Scientist: An arginine sits just past a glycine-rich loop at this site, on a DUF4304 domain-containing protein from Chryseolinea. Our binder is a 67-residue helical minibinder.

The target sequence is MFSIEAKEALIENLAPFLEAYGFKYREEPPGLCFWKARDGDSIDFFFQVLSGGDYLISPFHISISKVEEVLHSLFQKFEISAKPITVSYQLGETMMAMHQLRKEGAPIPAVMEKFKSSFKAQMYQRCLDLLDIDEVYNVLGDYYKPKEKGITMGGSGIPRRLRFLTICMLCNDLENFDVTLRKFNEDPRAYESSPENHKELFEEGIKLIRRIKVG

The starting binder is MEKLFDASWEVMQIIDEATPEEIEKLIKKYLDTKEEQKFALRIIIARYRHLGSEKDIKMLEDIIKKI

Predicted starting complex, target first:
Amino acid sequence: MFSIEAKEALIENLAPFLEAYGFKYREEPPGLCFWKARDGDSIDFFFQVLSGGDYLISPFHISISKVEEVLHSLFQKFEISAKPITVSYQLGETMMAMHQLRKEGAPIPAVMEKFKSSFKAQMYQRCLDLLDIDEVYNVLGDYYKPKEKGITMGGSGIPRRLRFLTICMLCNDLENFDVTLRKFNEDPRAYESSPENHKELFEEGIKLIRRIKVG
Amino acid sequence: MEKLFDASWEVMQIIDEATPEEIEKLIKKYLDTKEEQKFALRIIIARYRHLGSEKDIKMLEDIIKKI
């Protein structure tokens, strides 16, 4: 169960504001998806509406078509989940401040003013920055030690490893591709929790990624 | 409060390779209250619901039930 009143308050308070930034919205039970597309790339995020008039906000999801196009047919073949998210971003300080306001009983419009302020001051520009594959690589170019808190590779398991390796090749960093691939081969943990055919997925993915033309 | 979002971010870094027990231990290392622990896991669930990863959602929901 979820609150119709909370959903309506979110739409009334956020939709006009985000529309000025080029976002549309749609209902995706149990919540609302706000999304913006540009030249095949996209930024979206999701408000999950909870029972009792509460809600959660997903990280911003950034899809870079250059990356996702490389892997699309492969992921379809192996029945990997549908949404092509390259990188996720959240600003923890803002999300925590909003959560605290709700705990203190602040009405939804007041909580949404905190979101709008941070969105305008910081979050929107950071989402735009992350549409640039070179900036994504700058932040996430060490798979095991990302440089910026709140930014993560999209997906999980083997698909996530393949996305990272795709970014290495698209950014023309064959050395880091090889180093990271060796580290992945030495770290079997993603296979231990994965379907059996994900070894084949990885092997086919590596062959596909190696065919990316440099230059 | 920094610990809350740090914990959720660190879980997302290891979720591919971690057992449910390792995830629970990590959450409890950073967060003292059940409310905080559940909230951090729900942030991650919101990410995976949008991705459509039912397996990861199920695992995280099972951890929440234990807490």

Colleague: That arginine is the target's Arg160. Every outcome here comes from computed structures, with no experimental confirmation.

Scientist: Take the swap F39H. Phe39, on the binder's third helix, rests against target Leu56 and His99.

Colleague: The design ranks lower, and its placement on the target becomes uncertain. A smaller, more polar ring probably covers this patch less well.

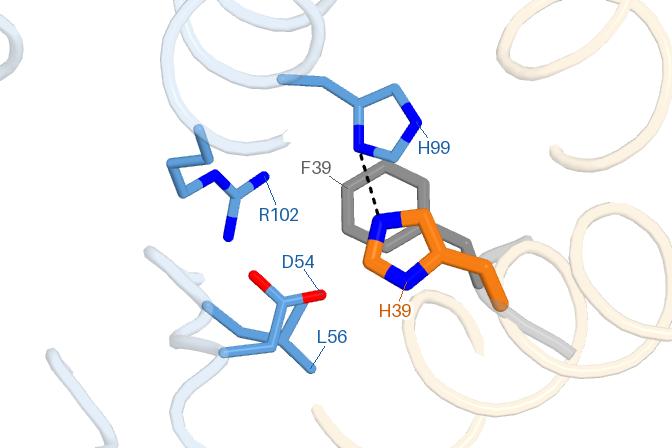
F39H near target Asp54, Leu56, His99 and Arg102, with the old side chain gray, the new one orange and the target blue. Each close-up shows one of several predicted models, with close polar atoms joined by dashes; some don't hold up in repeat predictions, and the text doesn't count them.

Scientist: What about D56P, in the fourth helix? Binder Asp56 hydrogen-bonds to target Ser156.

Colleague: It ranks far higher and becomes the running best. Proline only grazes Ser156, but binder Leu51 gains a backbone hydrogen bond with target Lys83, and binder Gln13 meets target Pro146. A stiffer backbone may seat the helices better.

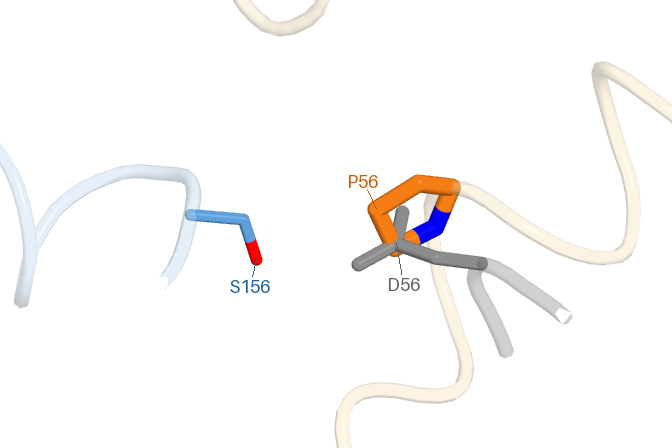
D56P beside target Ser156.

Scientist: Keeping that, how does Q13E fare? Gln13, on the first helix, touches target Pro146 and hydrogen-bonds to Thr152.

Colleague: Far lower. Glutamate loses that bond, and binder Trp9 loses its own to the target's Ile151 backbone. The position may need an amide, which can donate a hydrogen bond.

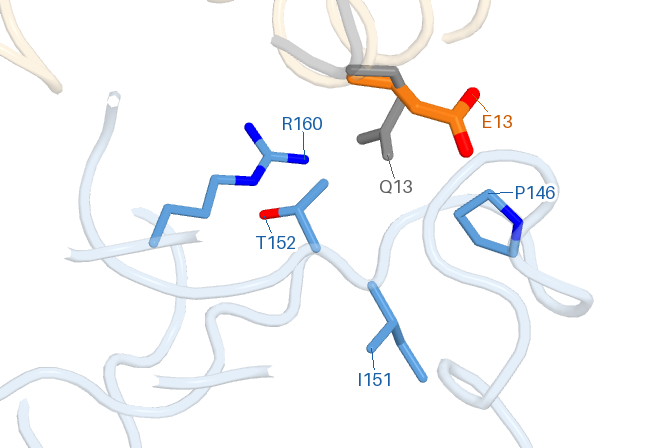
Q13E near target Pro146, Ile151, Thr152 and Arg160.

Scientist: And F39Y+A46Q? Phe39 now lies against target Leu50, Asp54 and Arg102, while Ala46 skims Phe46, Gln48, Leu50 and Leu56.

Colleague: The rank is about level, so neither swap stays. Tyrosine bonds to the target's Tyr55 backbone and glutamine to its Gln48, but binder Asp16 loses its salt bridge with Arg160. Gains and losses may cancel.

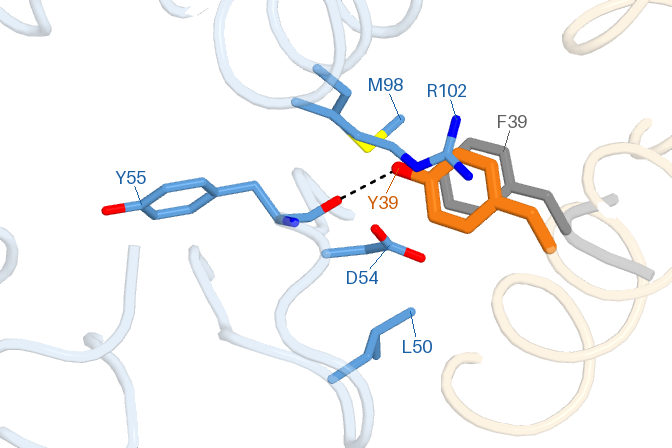
F39Y near target Leu50, Asp54, Tyr55 and Arg102.

Scientist: F5I replaces a first-helix ring touching target Gln90, Met95, Lys149 and Gly150.

Colleague: That ranks lower. Isoleucine contacts the target's Gly92 and Met95, but seems too short to span across to the Lys149 loop.

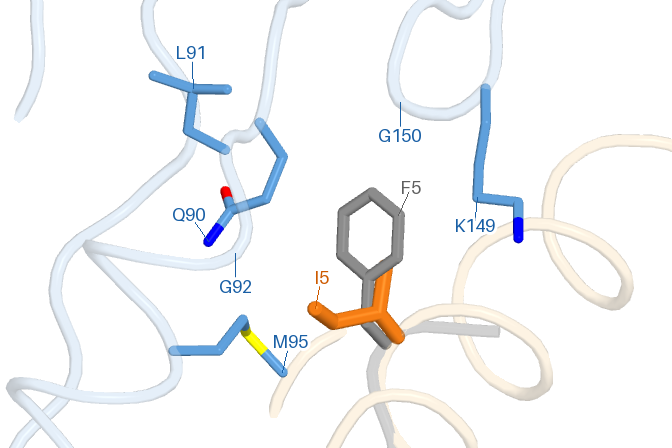
F5I near target Gln90, Gly92, Met95, Lys149 and Gly150.

Scientist: How about L51R? Binder Leu51 leans on target His61 and shares that backbone bond with Lys83.

Colleague: The design ranks far lower, with no reliable docking arrangement. A long, positive side chain plausibly fits badly where leucine nestles.

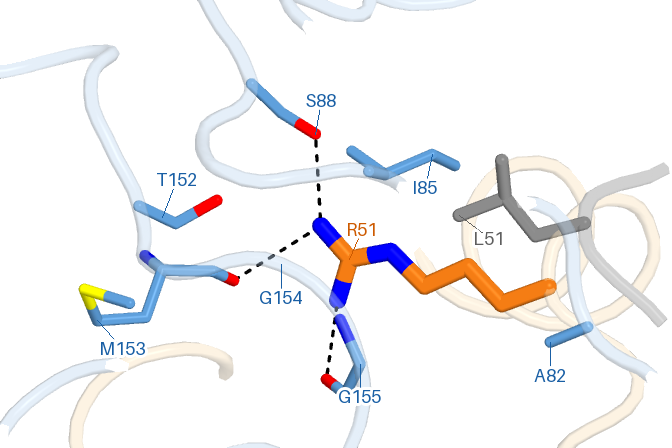
L51R near target Ala82, Ile85, Thr152 and Gly155.

Scientist: Then W9F. Binder Trp9 lies along target Pro146, Lys149 and Gly150, and bonds to the Ile151 backbone.

Colleague: It ranks lower. Phenylalanine keeps the packing and reaches target Thr152, but has no ring NH for that bond, and the Asp16 bridge to Arg160 disappears. Tryptophan's shape and donor together probably suit this loop.

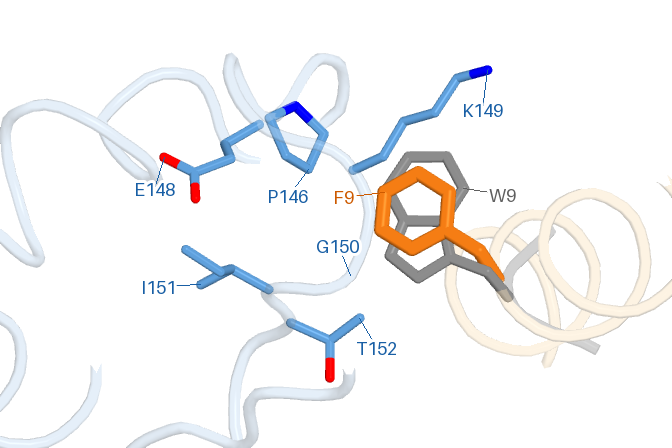
W9F near target Pro146, Lys149, Gly150, Ile151 and Thr152.

Scientist: What does D16Q do? Binder Asp16 touches target Ser156 and Gly157, bonds to the Gly157 backbone and pairs with Arg160.

Colleague: It ranks far lower, leaving the complex poorly defined. Glutamine is both longer and neutral, and either could upset that fit.

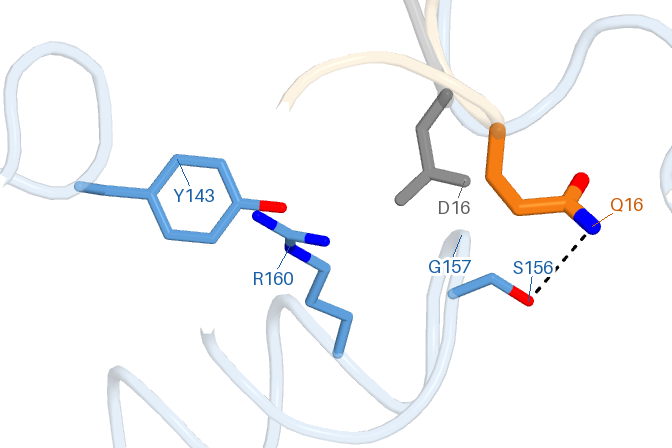
D16Q near target Tyr143, Ser156, Gly157 and Arg160.

Scientist: R47I changes a third-helix arginine resting on target Pro59.

Colleague: This design ranks higher and is the new running best. Isoleucine keeps that contact, binder Pro56 settles against target Ser156, and binder Gln13 gains a backbone bond to Arg160. A compact nonpolar group likely suits the proline ring better.

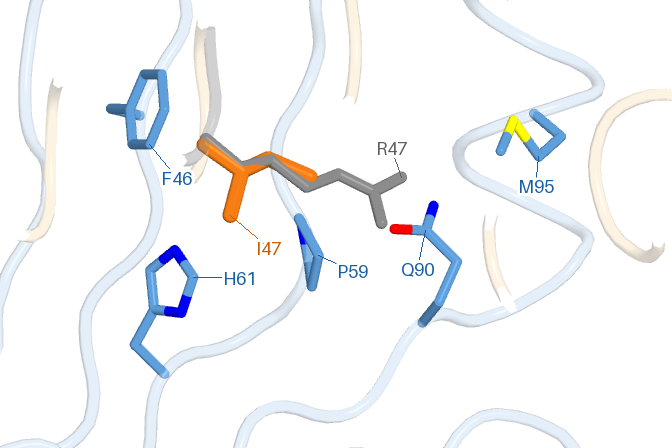
R47I near target Phe46, Pro59, His61 and Met95.

Scientist: From there, D16E? Asp16 still touches target Ser156 and bonds to the Gly157 backbone.

Colleague: The ranking falls far lower. Glutamate preserves both interactions, though binder Pro56 leaves Ser156. The contacts hardly explain so large a drop, but charge is unchanged, so length is the suspect.

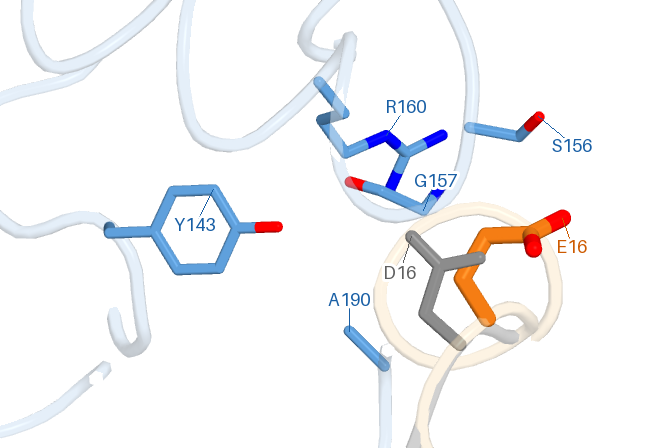
D16E near target Tyr143, Ser156, Gly157 and Arg160.

Scientist: Consider D6Y+W9L. Binder Asp6 forms a salt bridge with target Lys149, and Trp9 lines the Pro146 to Ile151 loop.

Colleague: Together they rank lower. Tyrosine bonds to target Gly92 and Glu93 but gives up the bridge, while leucine touches Gln90 and Gly150 without the Ile151 bond. Either loss could be responsible.

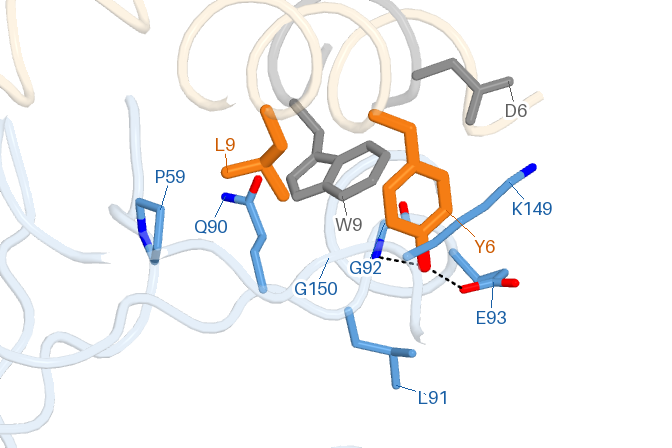
W9L and D6Y near target Gln90, Gly92, Glu93, Lys149 and Gly150.

Scientist: And E17V+F39Q? Binder Glu17 pairs with target Arg161 and touches Tyr144 and Arg189, though it sits near the like-charged Asp187. Phe39 covers target Leu50, Asp54 and Arg102.

Colleague: Lower is where that ranks. Valine retains only the Arg189 contact, and glutamine scarcely reaches Leu50 and Asp54. Losing a salt bridge and a ring probably outweighs any relief from repulsion.

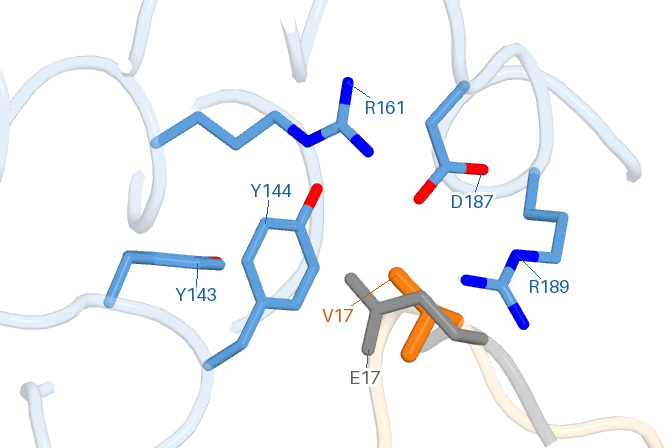
E17V near target Tyr144, Arg161, Asp187 and Arg189.

Scientist: H50I removes a third-helix histidine that touches target Phe46 and hydrogen-bonds to Lys83.

Colleague: The rank hardly moves, so His50 stays. Isoleucine contacts target Phe46 and Gln48, and binder Ser53 bonds to Ser156, perhaps making up for the missing Lys83 bond.

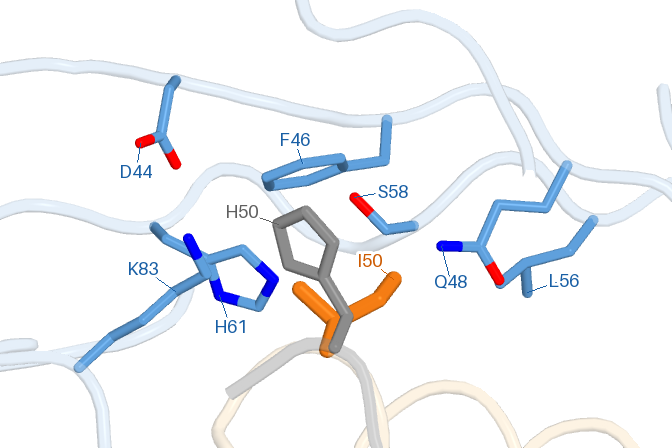
H50I near target Asp44, Phe46, Gln48 and Lys83.

Scientist: What of S8V+E36D? Binder Ser8 just brushes target Met95, and Glu36 has no consistent partner.

Colleague: The pair ranks higher and becomes the running best. Valine packs against Met95, aspartate forms salt bridges with target Arg102 and Lys103, and binder Arg42 bonds to target Ser51. Both swaps look chemically suitable, so neither gets sole credit.

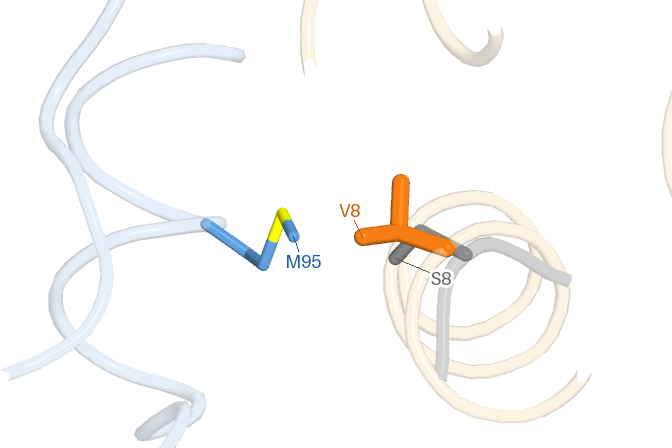
S8V beside target Met95.

Scientist: On that background, W9Y+H50L? Trp9 holds its loop contacts, while His50 touches target Cys33 and Phe46 and bonds to Asp44 and Lys83.

Colleague: This ranks lower. Tyrosine keeps the Ile151 bond, but binder Met12 and Gln13 lose target Thr152. Leucine touches Phe46 and Gln48 without histidine's bonds. Since isoleucine is tolerated there, I suspect the altered ring at 9, though the swaps aren't separated.

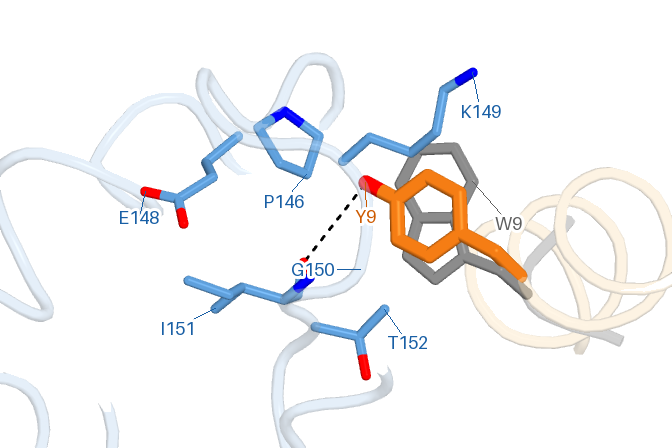
W9Y near target Lys149, Gly150, Ile151 and Thr152.

Scientist: How does D16E+L51E do? Asp16 engages target Ser156, Gly157 and Arg160, and Leu51 engages His61, Ile85 and the Lys83 backbone.

Colleague: It ranks lower. Glu16 bonds to target Ser156 and Ser193 but misses Arg160. Glu51 keeps Lys83 and Ile85 and bonds to the Gly155 backbone, leaving His61. The new bonds may only partly offset the losses.

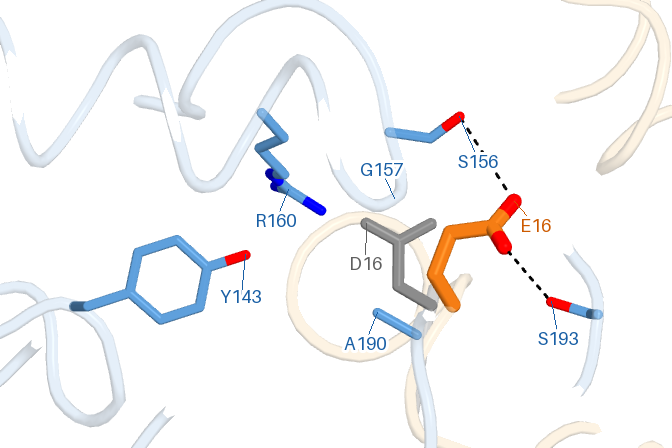
D16E near target Ser156, Gly157, Arg160 and Ser193.

Scientist: And D16V+F39K? Asp16 has those same partners, and Phe39 sits on target Leu50, Asp54 and Arg102.

Colleague: The design ranks far lower and has no trustworthy placement. Valine cannot form a salt bridge, and lysine would put positive charge near Arg102. Either could contribute.

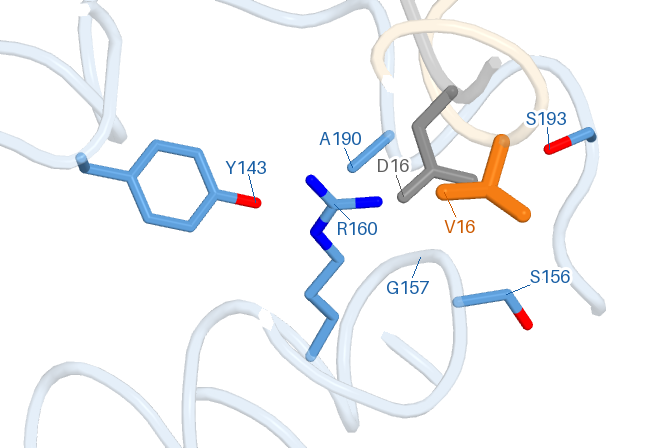
D16V near target Tyr143, Ser156, Gly157 and Arg160.

Scientist: Which design is best overall?

Colleague: The one carrying S8V+E36D+R47I+D56P, which ranks far higher than the start and has a confidently predicted interface.

Its sequence is MEKLFDAVWEVMQIIDEATPEEIEKLIKKYLDTKEDQKFALRIIIAIYRHLGSEKPIKMLEDIIKKI

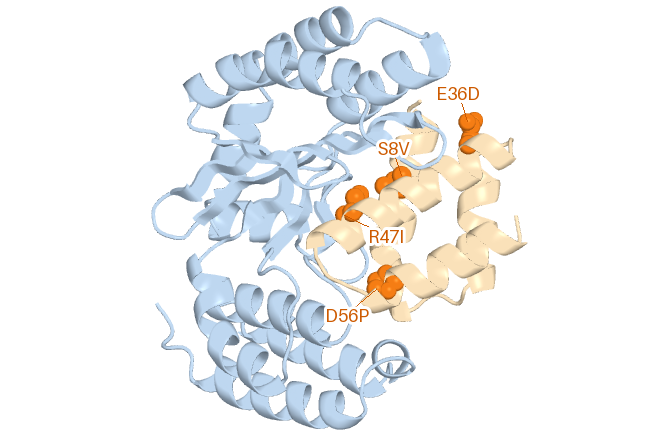
The final complex, with the target pale blue, the binder pale orange and the changed side chains as orange spheres.

Scientist: So what does this target want from a binder?

Colleague: On the binder's first helix, the predictions favor Phe5 spanning target Met95 and Lys149, Trp9 bonding to the Ile151 backbone, neutral Gln13 by Thr152, and short, acidic Asp16 at Gly157 and Arg160. Acids at 6 and 17 meet target Lys149 and Arg161, though neither is swapped alone.

Further along, they favor a large aromatic at 39, isoleucine at 47 against target Pro59, leucine at 51 by His61 and Ile85, and proline at 56. Val8 on target Met95 and Asp36 by Arg102 and Lys103 are supported as a pair, and position 50 tolerates isoleucine. They disfavor smaller side chains at 5, 9 and 39, an acid at 13, arginine at 51, and lengthening Asp16, even with its charge intact.